# Shaping a minibinder against a universal stress protein

The target is a universal stress protein from Pseudomonadota, or possibly one domain of it.

Target sequence: MTKSILCAVDVQQVDDTKVLETADKLARLDGAQLDVITVVPSAGINLVASYFDENFQGQMVAETQKKLVEKVSSVLGAERNSEIRHLVATGSIYEEILEVAKKTGADLIVIGAHQPHLSEFLLGPNAARVVRHSKCSVYVVRN

Starting minibinder, 89 residues: SPPKFNPYEAEGFFRALTIVLKGKMDEEKIEKMARLILYVSGEEINEKNIKKVMKVVKEMHKLIKGMSLDEAVKKLKEKGYYDYILKNQ

Computed backbone of the complex, before any changes:
């Protein structure tokens, strides 16, 4: 019986409607807690920060948090959204997904299969790495 | 060698760059941004290229005046600046 599901989404680049709906359906089957994570990739941000000595992470985390809450609410509805934990991490995408899954005790990770510039049949690098390194089951959503 | 970003890291870079572009841009910041763009794009960092890219930075800054971050990012991508800066990624 699944007790905790971690759903990874990308609020900036990808329509995650199907990923979110799939994770929600799976969570409802067992009455599992649904957590939704997005990761702010730090390498590019850190390079800009190094040139300009500005605090971009705080601003980008805050803006990402707002977008995450809005996306989950728009897809799953306001009432369901209030039952869901919204998590924003910074760092390497696949590593942060795995670290947060460990911290939340996730029994299942739900992620999308695609990457913008690969063919639709290939796993993106983050999905492939999550599948390879996860200690819990991973559900890969294809569109 | 220029840095290598996966698509998500490139997006984060571009959004952070756009935040700087939306702020006040004195000549010192414009030159810093030109140097950063040259570094990331893999172009030679020399006085001629710095001056050329500084003009591009000024154009981007002017173009996004008054836009939200999301609008600015979308507009810059539509005009080809994302591809221009990140062409060697």
């Amino acid at each position: 019986m699944t007790k905790s599901i971690l759903c990874a989404v990308d609020v900036q680049q990808v329509d995650d409607t199907k990923v979110l709906e799939t994770a929600d359906k799976l969570a409802r089957l067992d009455g599992a807690q649904l957590d939704v994570i997005t990761v702010v990739p730090s390498a590019g941000i850190n390079l800009v920060a190094s040139y300009f000595d500005e605090n971009f992470q705080g601003q980008m985390v805050a803006e990402t948090q707002k977008k995450l809450v809005e996306k989950v609410s728009s897809v799953l509805g306001a009432e369901r959204n209030s039952e869901i934990r919204h998590l924003v991490a910074t760092g390497s995408i696949y590593e942060e997904i795995l670290e947060v899954a460990k911290k939340t005790g996730a029994d299942l990770i739900v992620i999308g299969a695609h990457q913008p510039h690969l063919s639709e049949f290939l796993l993106g690098p983050n999905a492939a790495r999550v599948v390879r390194h996860s200690k819990c089951s991973v559900y890969v959503v294809r569109n | 060698s220029p840095p290598k970003f996966n698509p998500y890291e490139a997006e984060g870079f571009f959004r952070a760059l756009t935040i700087v572009l939306k702020g006040k841009m004195d000549e010192e910041k414009i030159e810093k941004m030109a140097r950063l763009i040259l570094y990331v794009s893999g172009e030679e960092i020399n006085e001629k290229n710095i001056k050329k890219v500084m003009k591009v930075v000024k154009e981007m800054h002017k173009l996004i005046k008054g836009m939200s971050l999301d609008e600015a990012v979308k507009k810059l991508k539509e005009k080809g600046y994302y591809d221009y800066i990140l062409k060697n990624q």

The target's site combines a hydrophobic patch, including Ile45, Leu47, Val48, Phe52, Phe56 and Met60, with polar residues such as Gln12, Glu54, Gln59 and Lys67. The binder meets it mainly through helices 1 and 2.

All structures and binding changes here are computed, not measured in the lab. Each mutant is made from the best design so far, called the template, and compared with it.

## 1. P7K/G23R

The interaction made by the P7K/G23R mutant is predicted to keep about the strength of the template. In a binder loop, Gly23 has no lasting contact, whereas Arg23 forms a salt bridge with target Glu54 and rests against Phe56. Binder position 7, in helix 1, only grazes the target either way. The added contacts bring no clear gain, and the template stays.

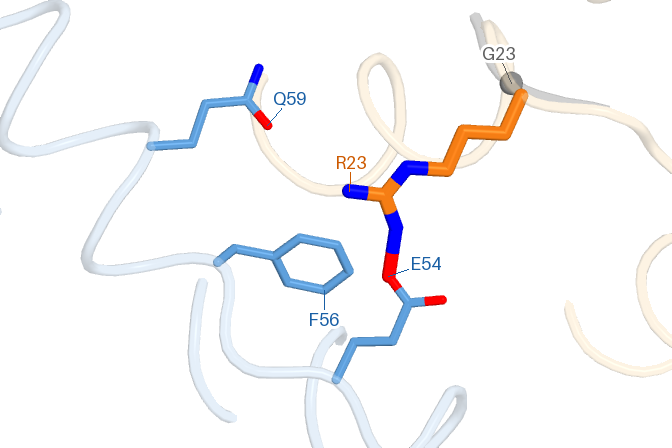
G23R with target Glu54, Phe56 and Gln59, showing the old side chain in gray, the new one in orange and target residues in blue. Each close-up shows one of several predicted models, with close polar atoms joined by dashes; a bond that most other predictions lack is treated as absent in the text.

## 2. G12S/L17F

If G12S/L17F goes ahead, the template is expected to be outperformed. Both edits lie in helix 1. Binder Gly12 only brushes the target, while Ser12 sits against target Pro41 and hydrogen-bonds to its backbone. Binder Phe17, like the leucine before it, skims target Val48. A small hydroxyl group satisfying the backbone is a plausible source of the gain, though the edits are not tested apart. Both are carried forward.

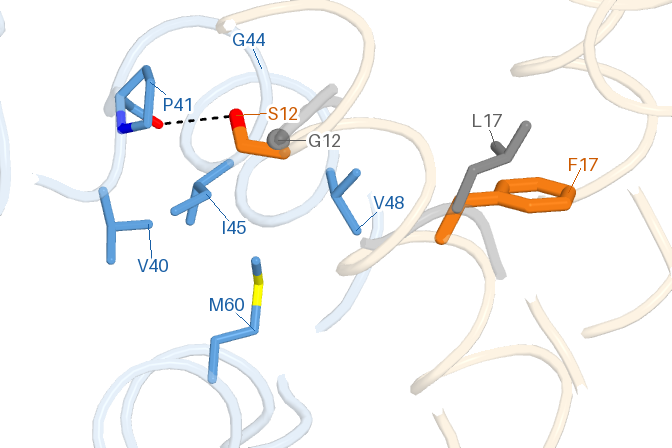
G12S and L17F with target Val40, Pro41, Gly44, Ile45, Val48 and Met60.

## 3. P7K/G23R

Applied to the new template, P7K/G23R is predicted to benefit binding. Binder Arg23 again reaches target Glu54 and Phe56, which glycine cannot, and now also hydrogen-bonds to Gln59 and the Asn55 backbone. Binder Lys7 makes no stable contact. Arginine's branched tip can serve several partners at once, and this fuller network may explain why the same pair fares differently on this background. Both edits join the template.

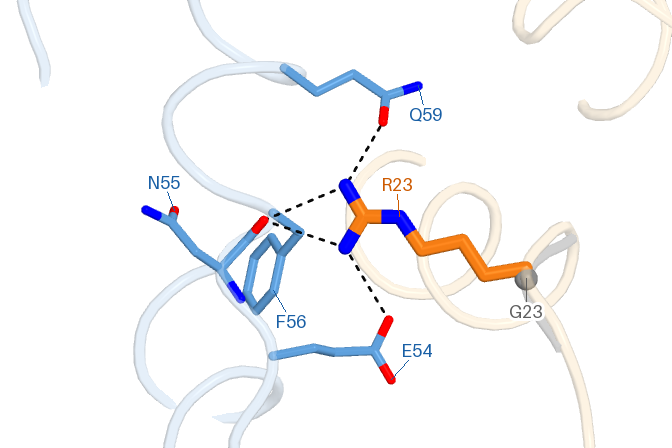
G23R with target Glu54, Asn55, Phe56 and Gln59.

## 4. E11R/I19G/K32A

For E11R/I19G/K32A, the computed verdict is an impaired binder. In helix 1, Arg11 gains a salt bridge to target Asp10, but Gly19 gives up the isoleucine's contacts with target Phe56, Gln59 and Met60. In helix 2, Ala32 still meets target Phe52. The lost hydrophobic surface, together with glycine's tendency to loosen helices, probably outweighs the new charge pair.

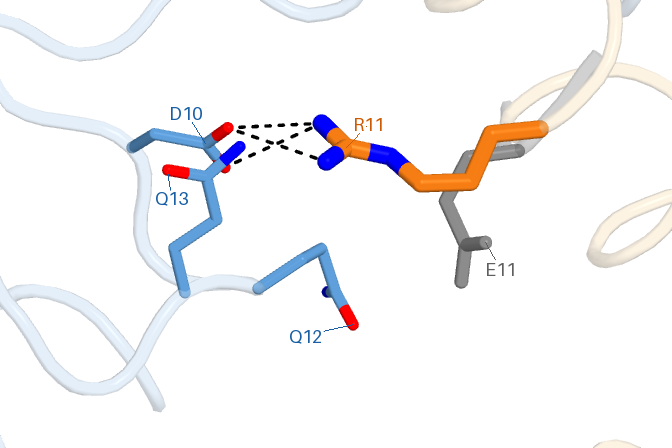
E11R with target Asp10, Gln12 and Gln13.

## 5. S12H/A16M/R23L

Assessed for binding, the S12H/A16M/R23L mutant is predicted to hold the target less strongly than the template does. Binder His12 touches more of the target than serine but lacks the hydrogen bond to target Pro41, and binder Met16 finds only the partners alanine already has. Binder Leu23 keeps target Phe56 while losing all of arginine's polar links. Extra bulk seems a poor substitute for these bonds.

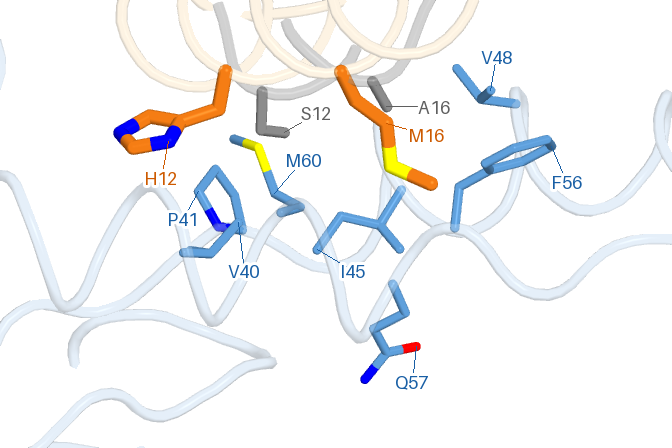
A16M and S12H with target residues including Val40, Pro41, Ile45, Val48, Phe56 and Met60.

## 6. K58R/M67K

Against the target, K58R/M67K makes for an essentially unchanged binder in the prediction. Binder position 58 lies in helix 3 and position 67 in a loop. Neither engages the target before or after, which fits the outcome, and the edits are not kept.

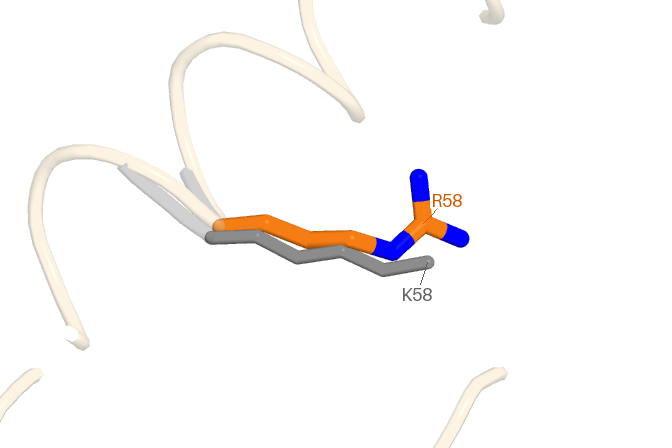
K58R, with no target residue close enough to be drawn.

## 7. F5I/I19G

The modelled interaction of the F5I/I19G mutant loses a great deal of strength against the template. Binder Phe5, in a loop, lies across target Ala43, Gly44 and Leu47, while isoleucine hardly reaches Leu47. A flat ring probably suits the surface that the target's glycine leaves open. Binder Gly19 again abandons target Phe56, Gln59 and Met60, so both edits may contribute. New hydrogen bonds from binder Glu9 to the target backbone do not compensate.

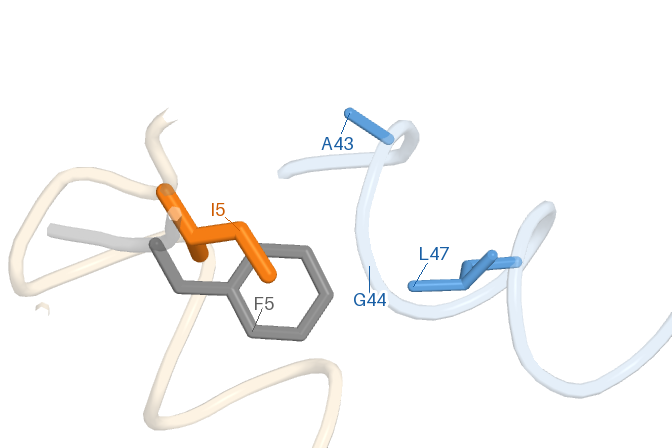
F5I with target Ala43, Gly44 and Leu47.

## 8. S12Q/L36V

If S12Q/L36V goes ahead, the template is expected to remain the better binder by far. The binder's new glutamine touches target Val40, Pro41 and Ile45 but misses serine's backbone hydrogen bond. In helix 2, shortening Leu36 to valine retains target Tyr51 and loses Leu47 and Val48. Binder Arg15 also lets go of target Gln12. The lesson may be that matching polarity is not enough when side-chain length changes.

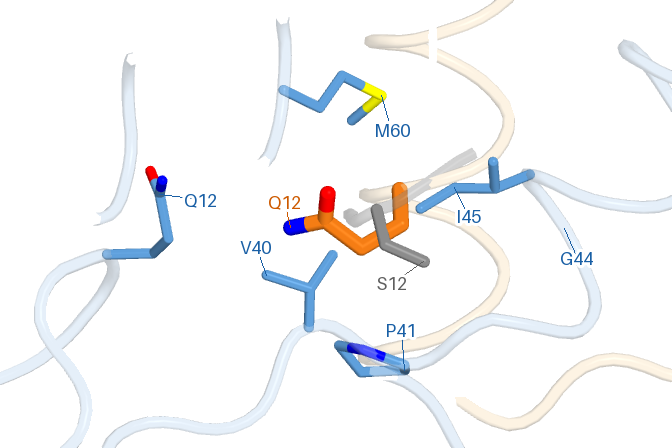
S12Q with target Gln12, Val40, Pro41, Gly44, Ile45 and Met60.

## 9. D26T/M33A/Y39H

Applied to this binder, D26T/M33A/Y39H is predicted to be beneficial for binding. Binder position 26, in a loop, stays out of contact. In helix 2, Ala33 keeps methionine's partner, target Phe52, and His39 keeps tyrosine's, target Leu47. Binder Phe17 now also reaches Phe52, perhaps because alanine leaves room, while binder Ala16 loses target Ile45. These modest shifts do not clearly explain the gain or single out an edit. All three enter the template.

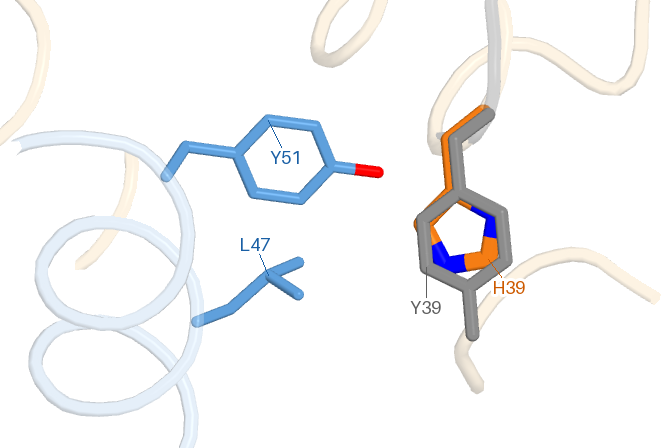
Y39H with target Leu47 and Tyr51.

## 10. E11A/A33V

The predicted verdict on E11A/A33V is an impaired binder. Binder Glu11 lies against target Gln12, a contact that alanine loses. Binder Val33 still meets target Phe52, but binder Phe17 no longer does, suggesting that the branched valine gets in its way. A new salt bridge between binder Arg15 and target Glu63 does not rescue the mutant.

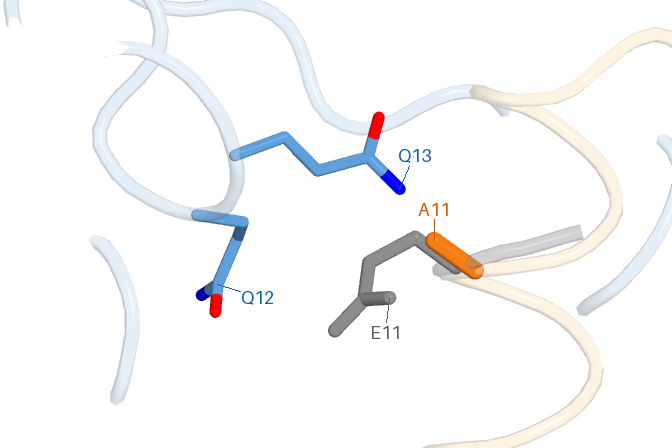
E11A with target Gln12 and Gln13.

## 11. F5N/R23K/D70H

When F5N/R23K/D70H is assessed, its computed binding is far weaker than the template's. Binder Asn5, small and polar, leaves the patch that phenylalanine covers. Binder Lys23 keeps the salt bridge to target Glu54 but none of arginine's other contacts, so charge alone does not reproduce that network. In helix 4, His70 loses aspartate's salt bridge to target Lys67. With three regions disturbed together, the loss cannot be apportioned.

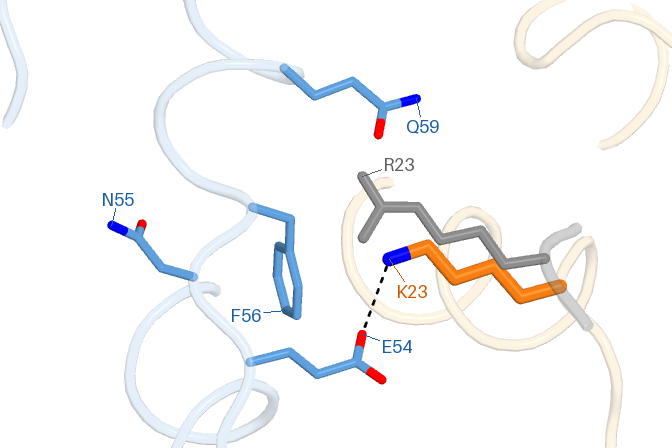
R23K with target Glu54, Asn55, Phe56 and Gln59.

## 12. R15S/R23W/L69K

Against the target, R15S/R23W/L69K makes for a worse predicted binder. In helix 1, Ser15 loses arginine's hydrogen bond to target Gln12 and most of its contact with Met60. Binder Trp23 leans on target Glu54 and Phe56 without arginine's salt bridge or hydrogen bonds. In helix 4, Lys69 turns leucine's contact with target Glu63 into a salt bridge, but the nearby positive charge of target Lys67 may offset it.

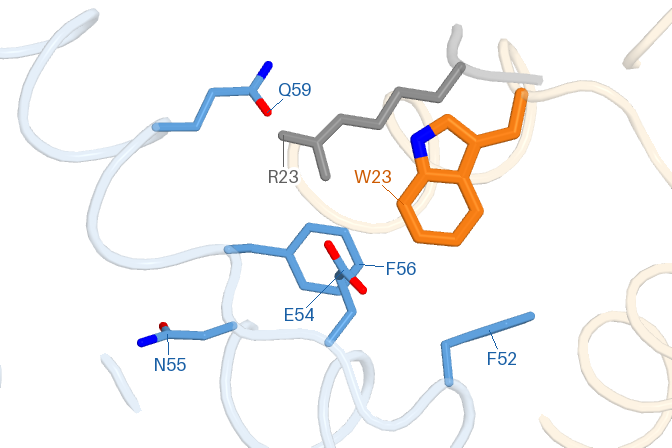
R23W with target Phe52, Glu54, Asn55, Phe56 and Gln59.

## 13. R23G/V56I

The interaction made by the R23G/V56I mutant is predicted to lose strength against the template. Returning binder position 23 to glycine removes its links to target Glu54, Asn55, Phe56 and Gln59. The binder's own position 56, in helix 3, has no persistent target contact as either residue, so the missing arginine is the likelier cause.

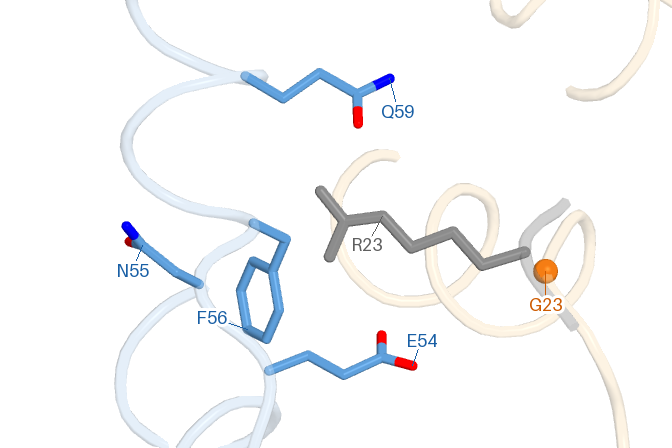
R23G with target Glu54, Asn55, Phe56 and Gln59.

## 14. R23G/E44K

If R23G/E44K goes ahead, the template is expected to be the better binder. The same arginine network disappears, while binder position 44, in a loop, stays off the interface with either charge. A similar outcome with a different companion edit strengthens the inference that binder Arg23 matters.

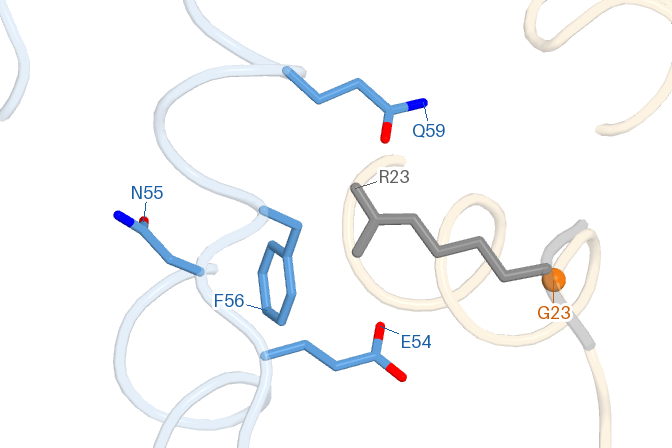
R23G beside target Glu54, Asn55, Phe56 and Gln59.

## 15. A16W/F17W

Applied to this binder, A16W/F17W is predicted to be highly detrimental to binding. Binder Trp16 adds target Ile45 and Met60 to alanine's partners, Val48 and Phe56, while binder Trp17 loses target Phe52. Binder Tyr8, Glu11 and Val20 also shed contacts. Losses spread along helix 1 suggest that the large neighboring rings keep it from seating properly.

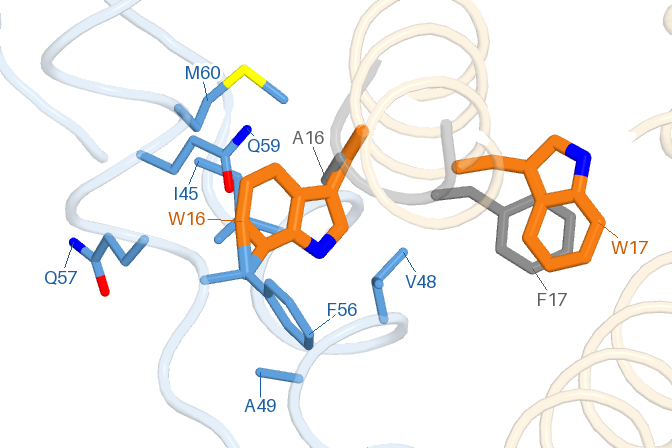
A16W and F17W with target residues including Ile45, Val48, Phe56 and Met60.

## 16. F5V/S12K/L36K

For F5V/S12K/L36K, the computed verdict is a severely impaired binder. The mutant cannot be placed reliably on the target, so only the old contacts can be read. The edits remove the binder's ring over target Gly44, replace the serine bonded to target Pro41, and put a charge where leucine meets target Leu47, Val48, Tyr51 and Phe52. Any of these could contribute.

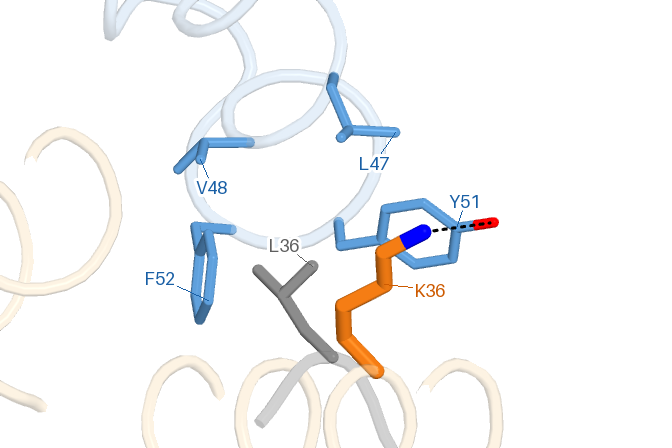
L36K with target Leu47, Val48, Tyr51 and Phe52.

## What this target wants from a binder

The best design is mutant 9, which carries P7K/G12S/L17F/G23R/D26T/M33A/Y39H and is predicted to bind far better than the start.

Final sequence: SPPKFNKYEAESFFRAFTIVLKRKMTEEKIEKAARLILHVSGEEINEKNIKKVMKVVKEMHKLIKGMSLDEAVKKLKEKGYYDYILKNQ

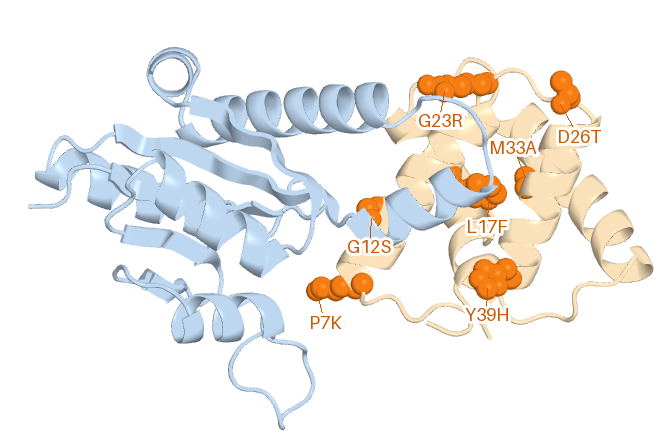
The final complex, with the target in pale blue, the binder in pale orange and side chains that differ from the start as orange spheres.

The predictions favor a hydrophobic binder face of well-matched size: Phe5 over target Ala43, Gly44 and Leu47, Ile19 against target Gln59 and Met60, and Leu36 among target Leu47, Val48, Tyr51 and Phe52. Binder Phe13 and Val20, never edited, extend this face. Small residues at binder positions 16 and 33 appear to suit it, with Phe17 reaching target Phe52.

Around that face, they favor specific polar partners. Binder Ser12 bonds to the target Pro41 backbone, and binder Arg23, the best supported of these, ties together target Glu54, Asn55, Phe56 and Gln59. Binder Arg15 and Asp70 pair with target Gln12 and Lys67, respectively.

They disfavor glycine at binder position 19, losing the ring at 5, shortening or charging 36, long side chains at 12, paired tryptophans at 16 and 17, and replacing Arg23. Because every mutant combines edits, these preferences for individual positions remain inferences.